Editing a minibinder against the lambda side tail fibre

The target is repeat 2 of Stf, the side tail fibre protein of bacteriophage lambda. Its site spans a short helix, several polar loops, and strands that offer nonpolar side chains and backbone hydrogen bonds.

Target sequence: MPTASYVKYTAAIEPLLEGINAGTDSWKIALALTVNAADTTFTAGTTDLATAGGYTAGGNAASITSATQTAGTYKLVLASPAVWTGSGAGFTFRYAILWDATTSTPVAYWDYGSSVTVASGDAVTVTLDATNGVFQAT

Starting binder sequence: DAEIARIVAEFEAIAKKAKSSQEILEAMLELIKKHNVSRKGRAILLQVALQYPGMLNPAEIEYPPKNQ

In silico complex, binder last:
């Protein structure tokens, strides 16, 4: 019993990832209709969707699962954020934005490929890679 | 902001010559130490680094409608 839980200690955070604060900052996933890849500041309700229709400005937390190095590969693994459920008129999005909530900095985004309106009662999931991490360096 | 822009330019010059994504992260750490980069500046450098191939992994975005 103690052996299984002991493997996951904070001292496993790779020193290189700590040097860029990736393993200590708070991370969130937000939904947006547009993105500006040159943005260096994330403002909830402006950079992402405003609060309405089942979406809350700023999005949902993506908790750090691990920040490790194995066999020369560095990985930051984040837990997938909570599901969004549409309500009322719903909301319309196209992009998922990864942002650093400690510094209010957007760092990456993923494109669904088209805008979609999430109707009341419908769910949107964003699944992050639990094996390879949200990003890796080899 | 003018300082971070110069540091970003220095980083990009190194990153274009890097042979691996590990070298890109190591270059970032070196610049952070050299210029005593702020926590905000570190996040901006990470944003730049993640635009190079092979670092950002895909995420799956799913919207299956439940209402019929």
């Amino acid at each position: 019993m103690p052996t299984a839980s002991y493997v996951k200690y904070t001292a496993a955070i790779e020193p290189l990832l700590e040097g860029i604060n990736a393993g200590t900052d708070s991370w969130k996933i937000a939904l947006a209709l547009t993105v500006n890849a040159a943005d260096t500041t994330f403002t909830a309700g402006t950079t992402d969707l405003a609060t309405a229709g089942g979406y809350t400005a700023g999005g949902n937390a993506a908790s750090i699962t691990s920040a490790t190095q194995t066999a020369g590969t560095y990985k930051l693994v984040l837990a997938s954020p909570a599901v969004w459920t549409g309500s009322g008129a719903g909301f319309t999005f196209r992009y998922a934005i990864l942002w650093d909530a400690t510094t209010s900095t957007p760092v990456a985004y993923w494109d669904y490929g088209s805008s979609v309106t999430v109707a009341s009662g419908d769910a949107v999931t964003v699944t992050l890679d639990a094996t390879n991490g949200v990003f890796q360096a080899t | 902001d003018a300082e971070i822009a110069r540091i970003v330019a220095e980083f990009e010059a190194i990153a274009k010559k890097a042979k691996s994504s590990q070298e890109i992260l190591e270059a970032m750490l070196e610049l952070i130490k050299k210029h005593n980069v702020s926590r905000k500046g570190r996040a901006i450098l990470l944003q730049v680094a993640l635009q190079y191939p092979g670092m950002l992994n895909p995420a799956e975005i799913e919207y299956p409608p439940k209402n019929q």

The 68-residue binder meets this site with helices 2 and 3, a loop and a strand. Each trial edits the working design, the best binder so far. Every structure and binding effect described here is a prediction, not a measurement.

1. S21T+Q22L, at the start of helix 2, gives a better predicted binder and becomes the working design. T21 keeps serine's contacts with target A137 and T138 and adds a backbone hydrogen bond to T138. L22 lies against target Y74 and T138, as glutamine does. Leucine may suit the aromatic ring better, but neither edit is tested alone.

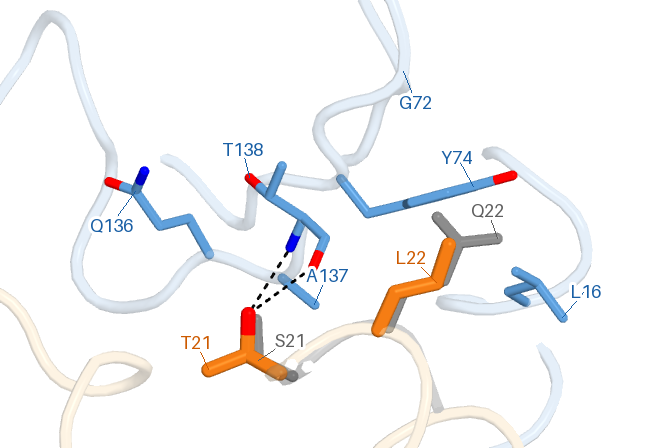
S21T+Q22L near target Y74, A137 and T138, with old side chains gray, new ones orange and target residues blue. Each close-up shows one of several predicted models, with close polar atoms joined by dashes; only those that persist from model to model count as bonds in the text.

2. L56V+A59V, in the loop, leaves predicted affinity about the same and is not kept. The shorter V56 retains target W110 but loses A108, while the larger V59 keeps target W110 and adds L128. Binder I61 loses target A96 and W110. These gains and losses may roughly cancel.

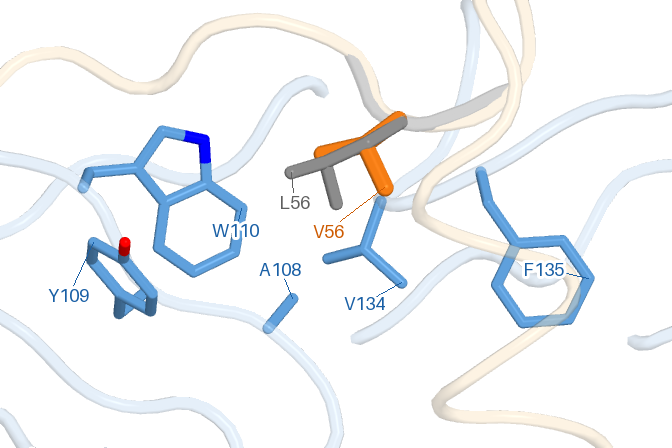
L56V near target A108 and W110.

3. With K40Y+K66R, predicted affinity falls sharply. The variant cannot be placed reliably, so its contacts are unknown. In helix 3, K40 hydrogen-bonds to target T105 and the backbone of T40, T103 and S104, a network that a rigid tyrosine probably cannot reproduce. K66, in the binder's tail, only grazes the target.

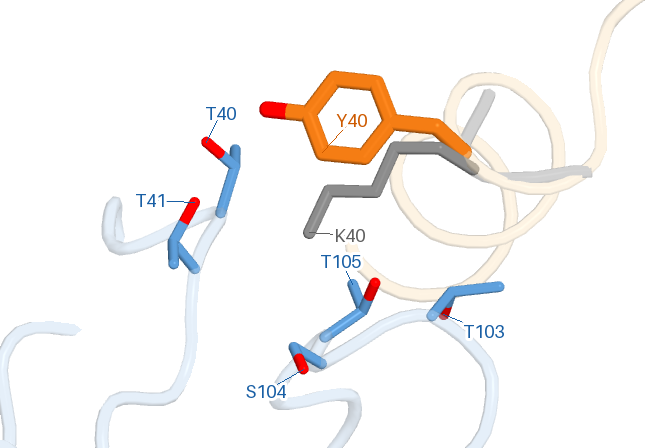
K40Y, overlaid on the earlier pose, near target T40, T103, S104 and T105.

4. L29I+R39N scores far below the working design, and its binding position is uncertain. L29 in helix 2 rests on target L16, G19 and I20, while R39 in helix 3 forms a salt bridge with target D25. Isoleucine stays nonpolar, so the short, uncharged asparagine seems the likelier cause.

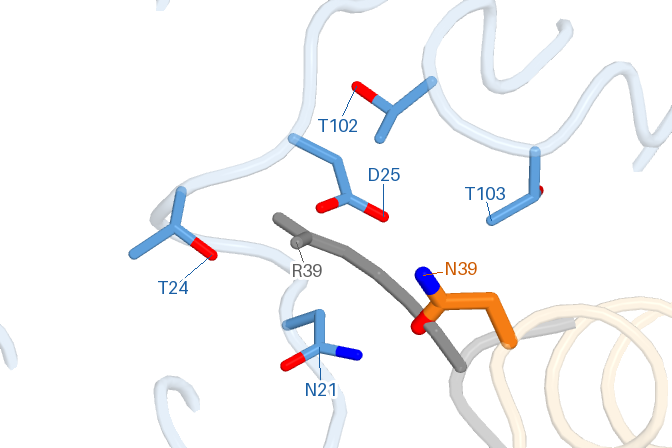
R39N, overlaid on the earlier pose, near target N21, D25 and T103.

5. T21S+R42Q is a much poorer predicted binder. S21 loses the backbone-to-backbone bond with target T138. In helix 3, Q42 touches target I20 but lacks arginine's hydrogen bond to the backbone of target G19. Binder M28 and L29 also lose contacts there, suggesting that arginine's reach helps secure this patch.

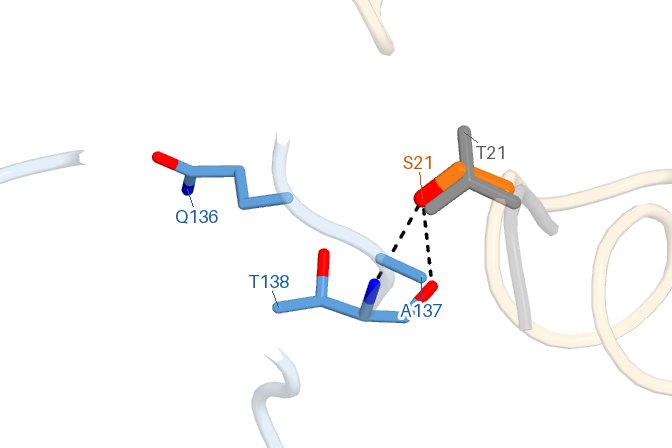
T21S near target Q136, A137 and T138.

6. S20D+L46E has far lower predicted affinity, and no dependable complex emerges. Binder S20 is a loop residue at the rim, whereas L46 in helix 3 sits against target W27 and F135. Burying a negative charge beside those rings would probably be costly.

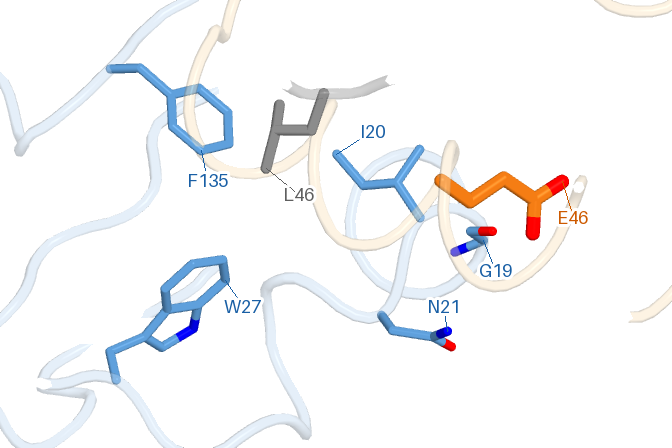
L46E, overlaid on the earlier pose, near target W27 and F135.

7. T21S+Q47M scores below the working design. This time S21 keeps all of threonine's contacts. M47 in helix 3 lies against target P106 and V107 but cannot make glutamine's hydrogen bonds to the backbone of target D39 and P106, which plausibly explains the drop.

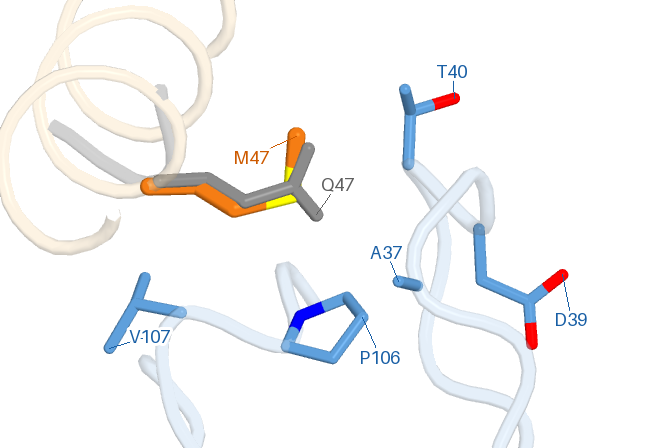
Q47M near target D39, P106 and V107.

8. With T21V+L56P, predicted affinity falls steeply, and the binder's placement is unresolved. Valine removes the hydroxyl of T21, next to target T138. Proline replaces a leucine that covers target A108 and W110, and its constrained backbone may distort the loop. Either edit could contribute.

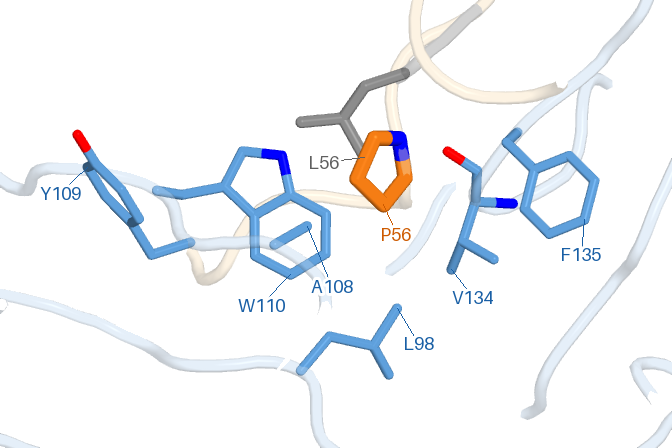
L56P, overlaid on the earlier pose, near target A108, W110 and F135.

9. With L29I+P64K, predicted affinity rises, and both edits join the working design. I29 keeps leucine's contacts with target L16, G19 and I20. In the strand, P64 only brushes target A123, whereas K64 forms a backbone hydrogen bond with it. Proline lacks a backbone NH, so supplying one probably extends the strand pairing. The tolerance of I29 here also points toward R39N as the problem in trial 4.

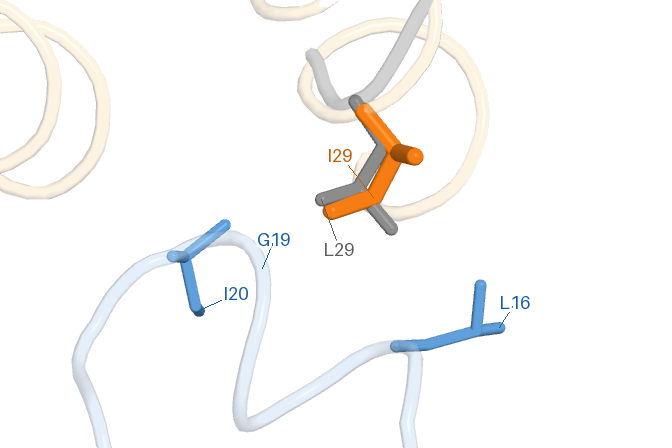
L29I near target L16, G19 and I20.

10. I44E+Y63N is a far poorer predicted binder, with no trustworthy model of the complex. I44 in helix 3 touches target T40. Y63 in the strand covers target V116 and V118 and hydrogen-bonds to D122. Both edits put polar groups in place of nonpolar surface, which probably sacrifices packing.

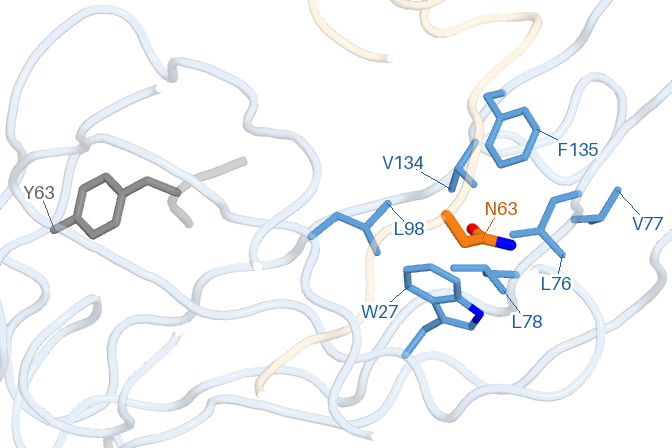
Y63N, overlaid on the earlier pose, with target W27, L76, L78 and F135.

11. S20L+M55I has lower predicted affinity. Position 20 stays peripheral. In the loop, I55 keeps the backbone bond to target Q136 and gains contact with F135, but binder N57 loses its hydrogen bond and packing with target Q136. The branched side chain may gain its contact at a neighbour's expense.

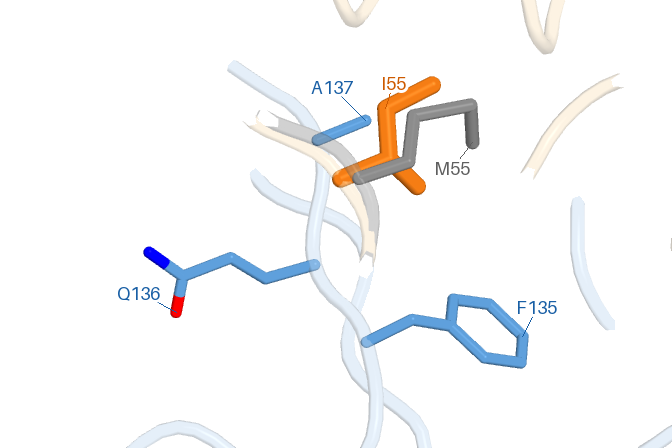
M55I near target F135, Q136 and A137.

12. L25R+Y63R scores far below the working design and yields no reliable arrangement. L25 in helix 2 nestles among target L16, I20, Y74 and A137, and Y63 lies on target V116 and V118. Both settings are largely nonpolar and probably accommodate a charged arginine poorly.

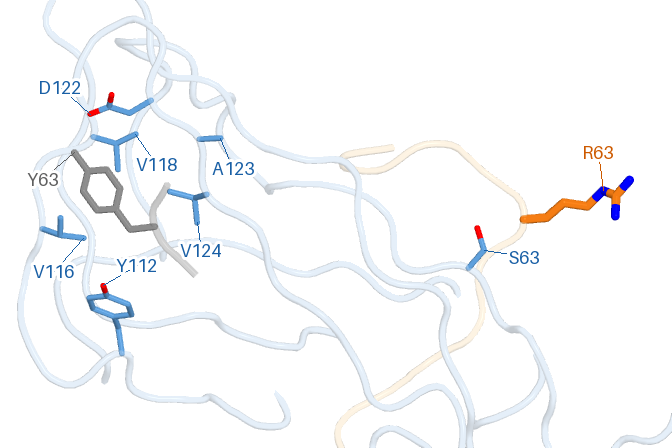
Y63R, overlaid on the earlier pose, near target V116, V118 and D122.

13. S20A+I29V scores about level with the working design, which stays unchanged. A20, like serine, hardly reaches target T138. The smaller V29 keeps target L16 but loses G19 and I20, suggesting that position 29 allows some variation in nonpolar size.

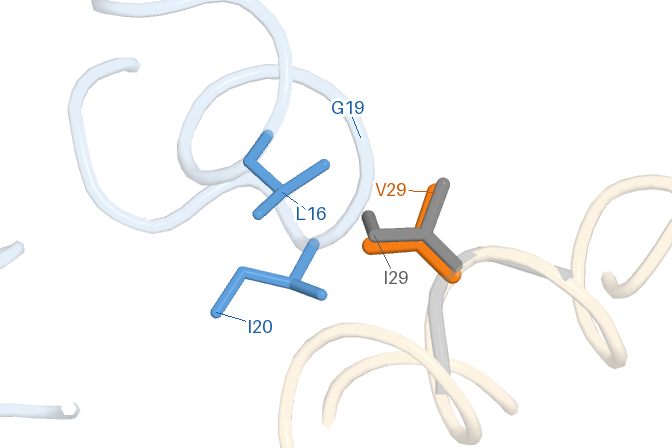
I29V near target L16, G19 and I20.

14. S20A+L50A is a poorer predicted binder. In helix 3, A50 keeps leucine's contact with target F135 but no longer reaches V107, and binder L25 and M28 lose contact with the target helix. Since S20A appears tolerated in trial 13, lost bulk at position 50 is the likelier cause.

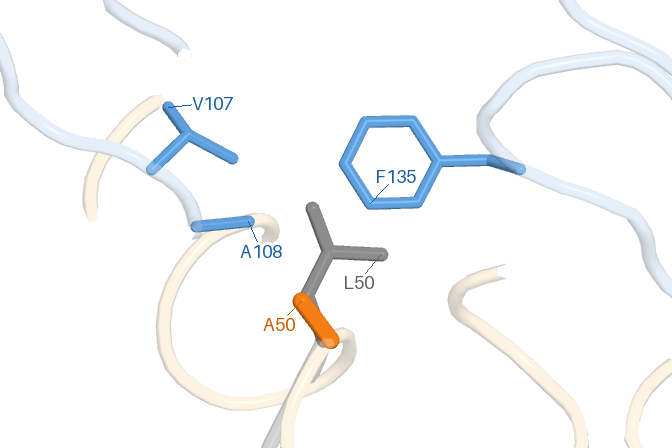
L50A near target V107 and F135.

15. With R42E+K64E, predicted affinity is much lower, and the new contacts cannot be established. Glutamate cannot donate the hydrogen bond that R42 gives to the backbone of target G19. E64 could still pair with target A123 through its backbone, though nearby target D122 might repel it. The effects of these charge reversals cannot be separated.

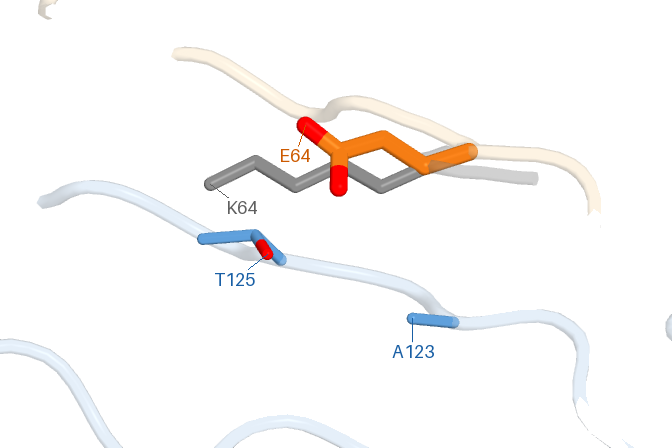
K64E, overlaid on the earlier pose, near target A123 and T125.

16. I32L+I44T scores far below the working design. L32 in helix 2 loses isoleucine's contact with target I20, and the smaller T44 loses target T40. Binder L22 also leaves target Y74, and binder L25 leaves target L16 and I20, suggesting that helix 2 sits less snugly.

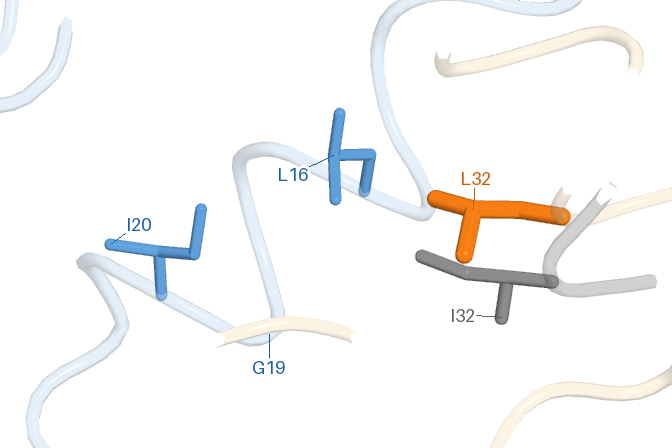
I32L near target L16, G19 and I20.

17. I32L+K40R is a much poorer predicted binder. Here L32 keeps target I20. R40 retains most of lysine's hydrogen bonds and adds one to target T41, but loses the bond to target S104 and the packing against T103. Binder L25 and I29 also lose some contact with the target helix. These modest shifts do not fully explain so large a drop.

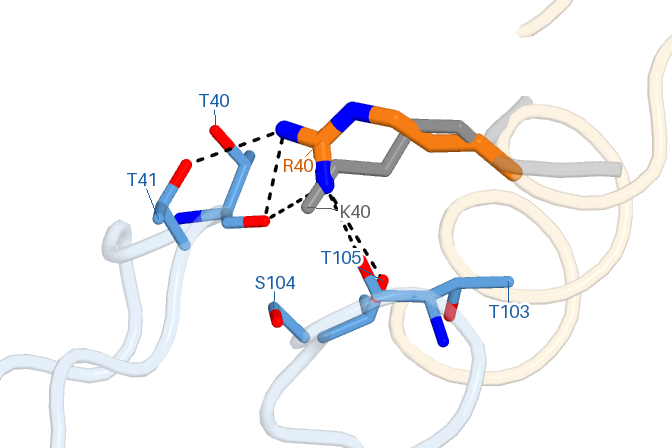
K40R near target T40, T41, T103, S104 and T105.

18. With I29M+Y63M, predicted affinity falls. M29 keeps target L16 and I20 but loses G19, and binder L22 and L25 lose some of their previous contacts. M63 preserves tyrosine's packing without its hydrogen bond to target D122. Either the rearranged helix contacts or the missing hydroxyl could be responsible.

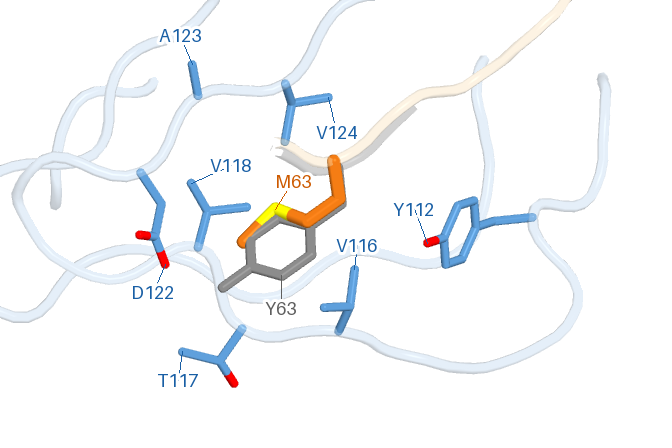
Y63M near target V116, V118 and D122.

The best design comes from trial 9. It carries S21T+Q22L+L29I+P64K and has higher predicted affinity than the start, with a confidently modelled interface.

Final binder sequence: DAEIARIVAEFEAIAKKAKSTLEILEAMIELIKKHNVSRKGRAILLQVALQYPGMLNPAEIEYKPKNQ

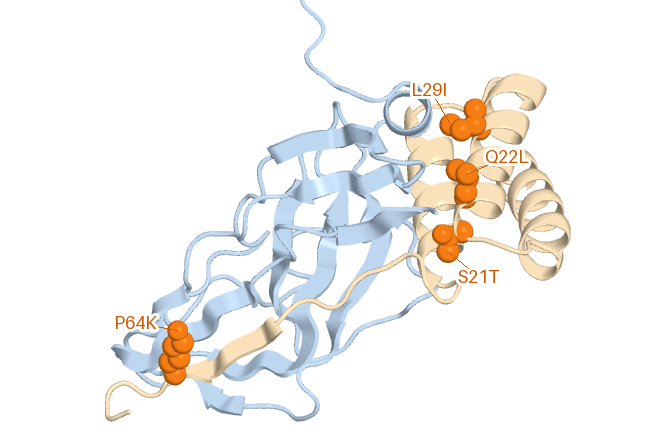
The final complex, with the target pale blue, the binder pale orange and side chains that differ from the start as orange spheres.

Because the edits come in pairs, preferences at single positions are inferences. The predictions favor a nonpolar face on binder helix 2, with L22, L25, M28, I29 and I32 covering target L16, I20 and Y74, and T21 bonding to target T138. Position 29 accepts leucine, isoleucine or valine. On helix 3, they favor leucines at 46 and 50 around target F135, alongside long hydrogen-bond donors: R39 for target D25, and K40, R42 and Q47 for the target backbone.

In the binder's loop and strand, the predictions favor nonpolar L56 and I61 against target W110, N57 bonded to target Q136, and a tyrosine at 63 that both packs and hydrogen-bonds. Binder positions 60, 62 and 64 pair with the target backbone, and 64 appears to benefit from a free NH. The predictions argue against charges in the nonpolar patches, proline at 56, a small residue at 50, and removal of the helix 3 donors. Even conservative swaps, such as I32L with K40R, can carry a large predicted cost.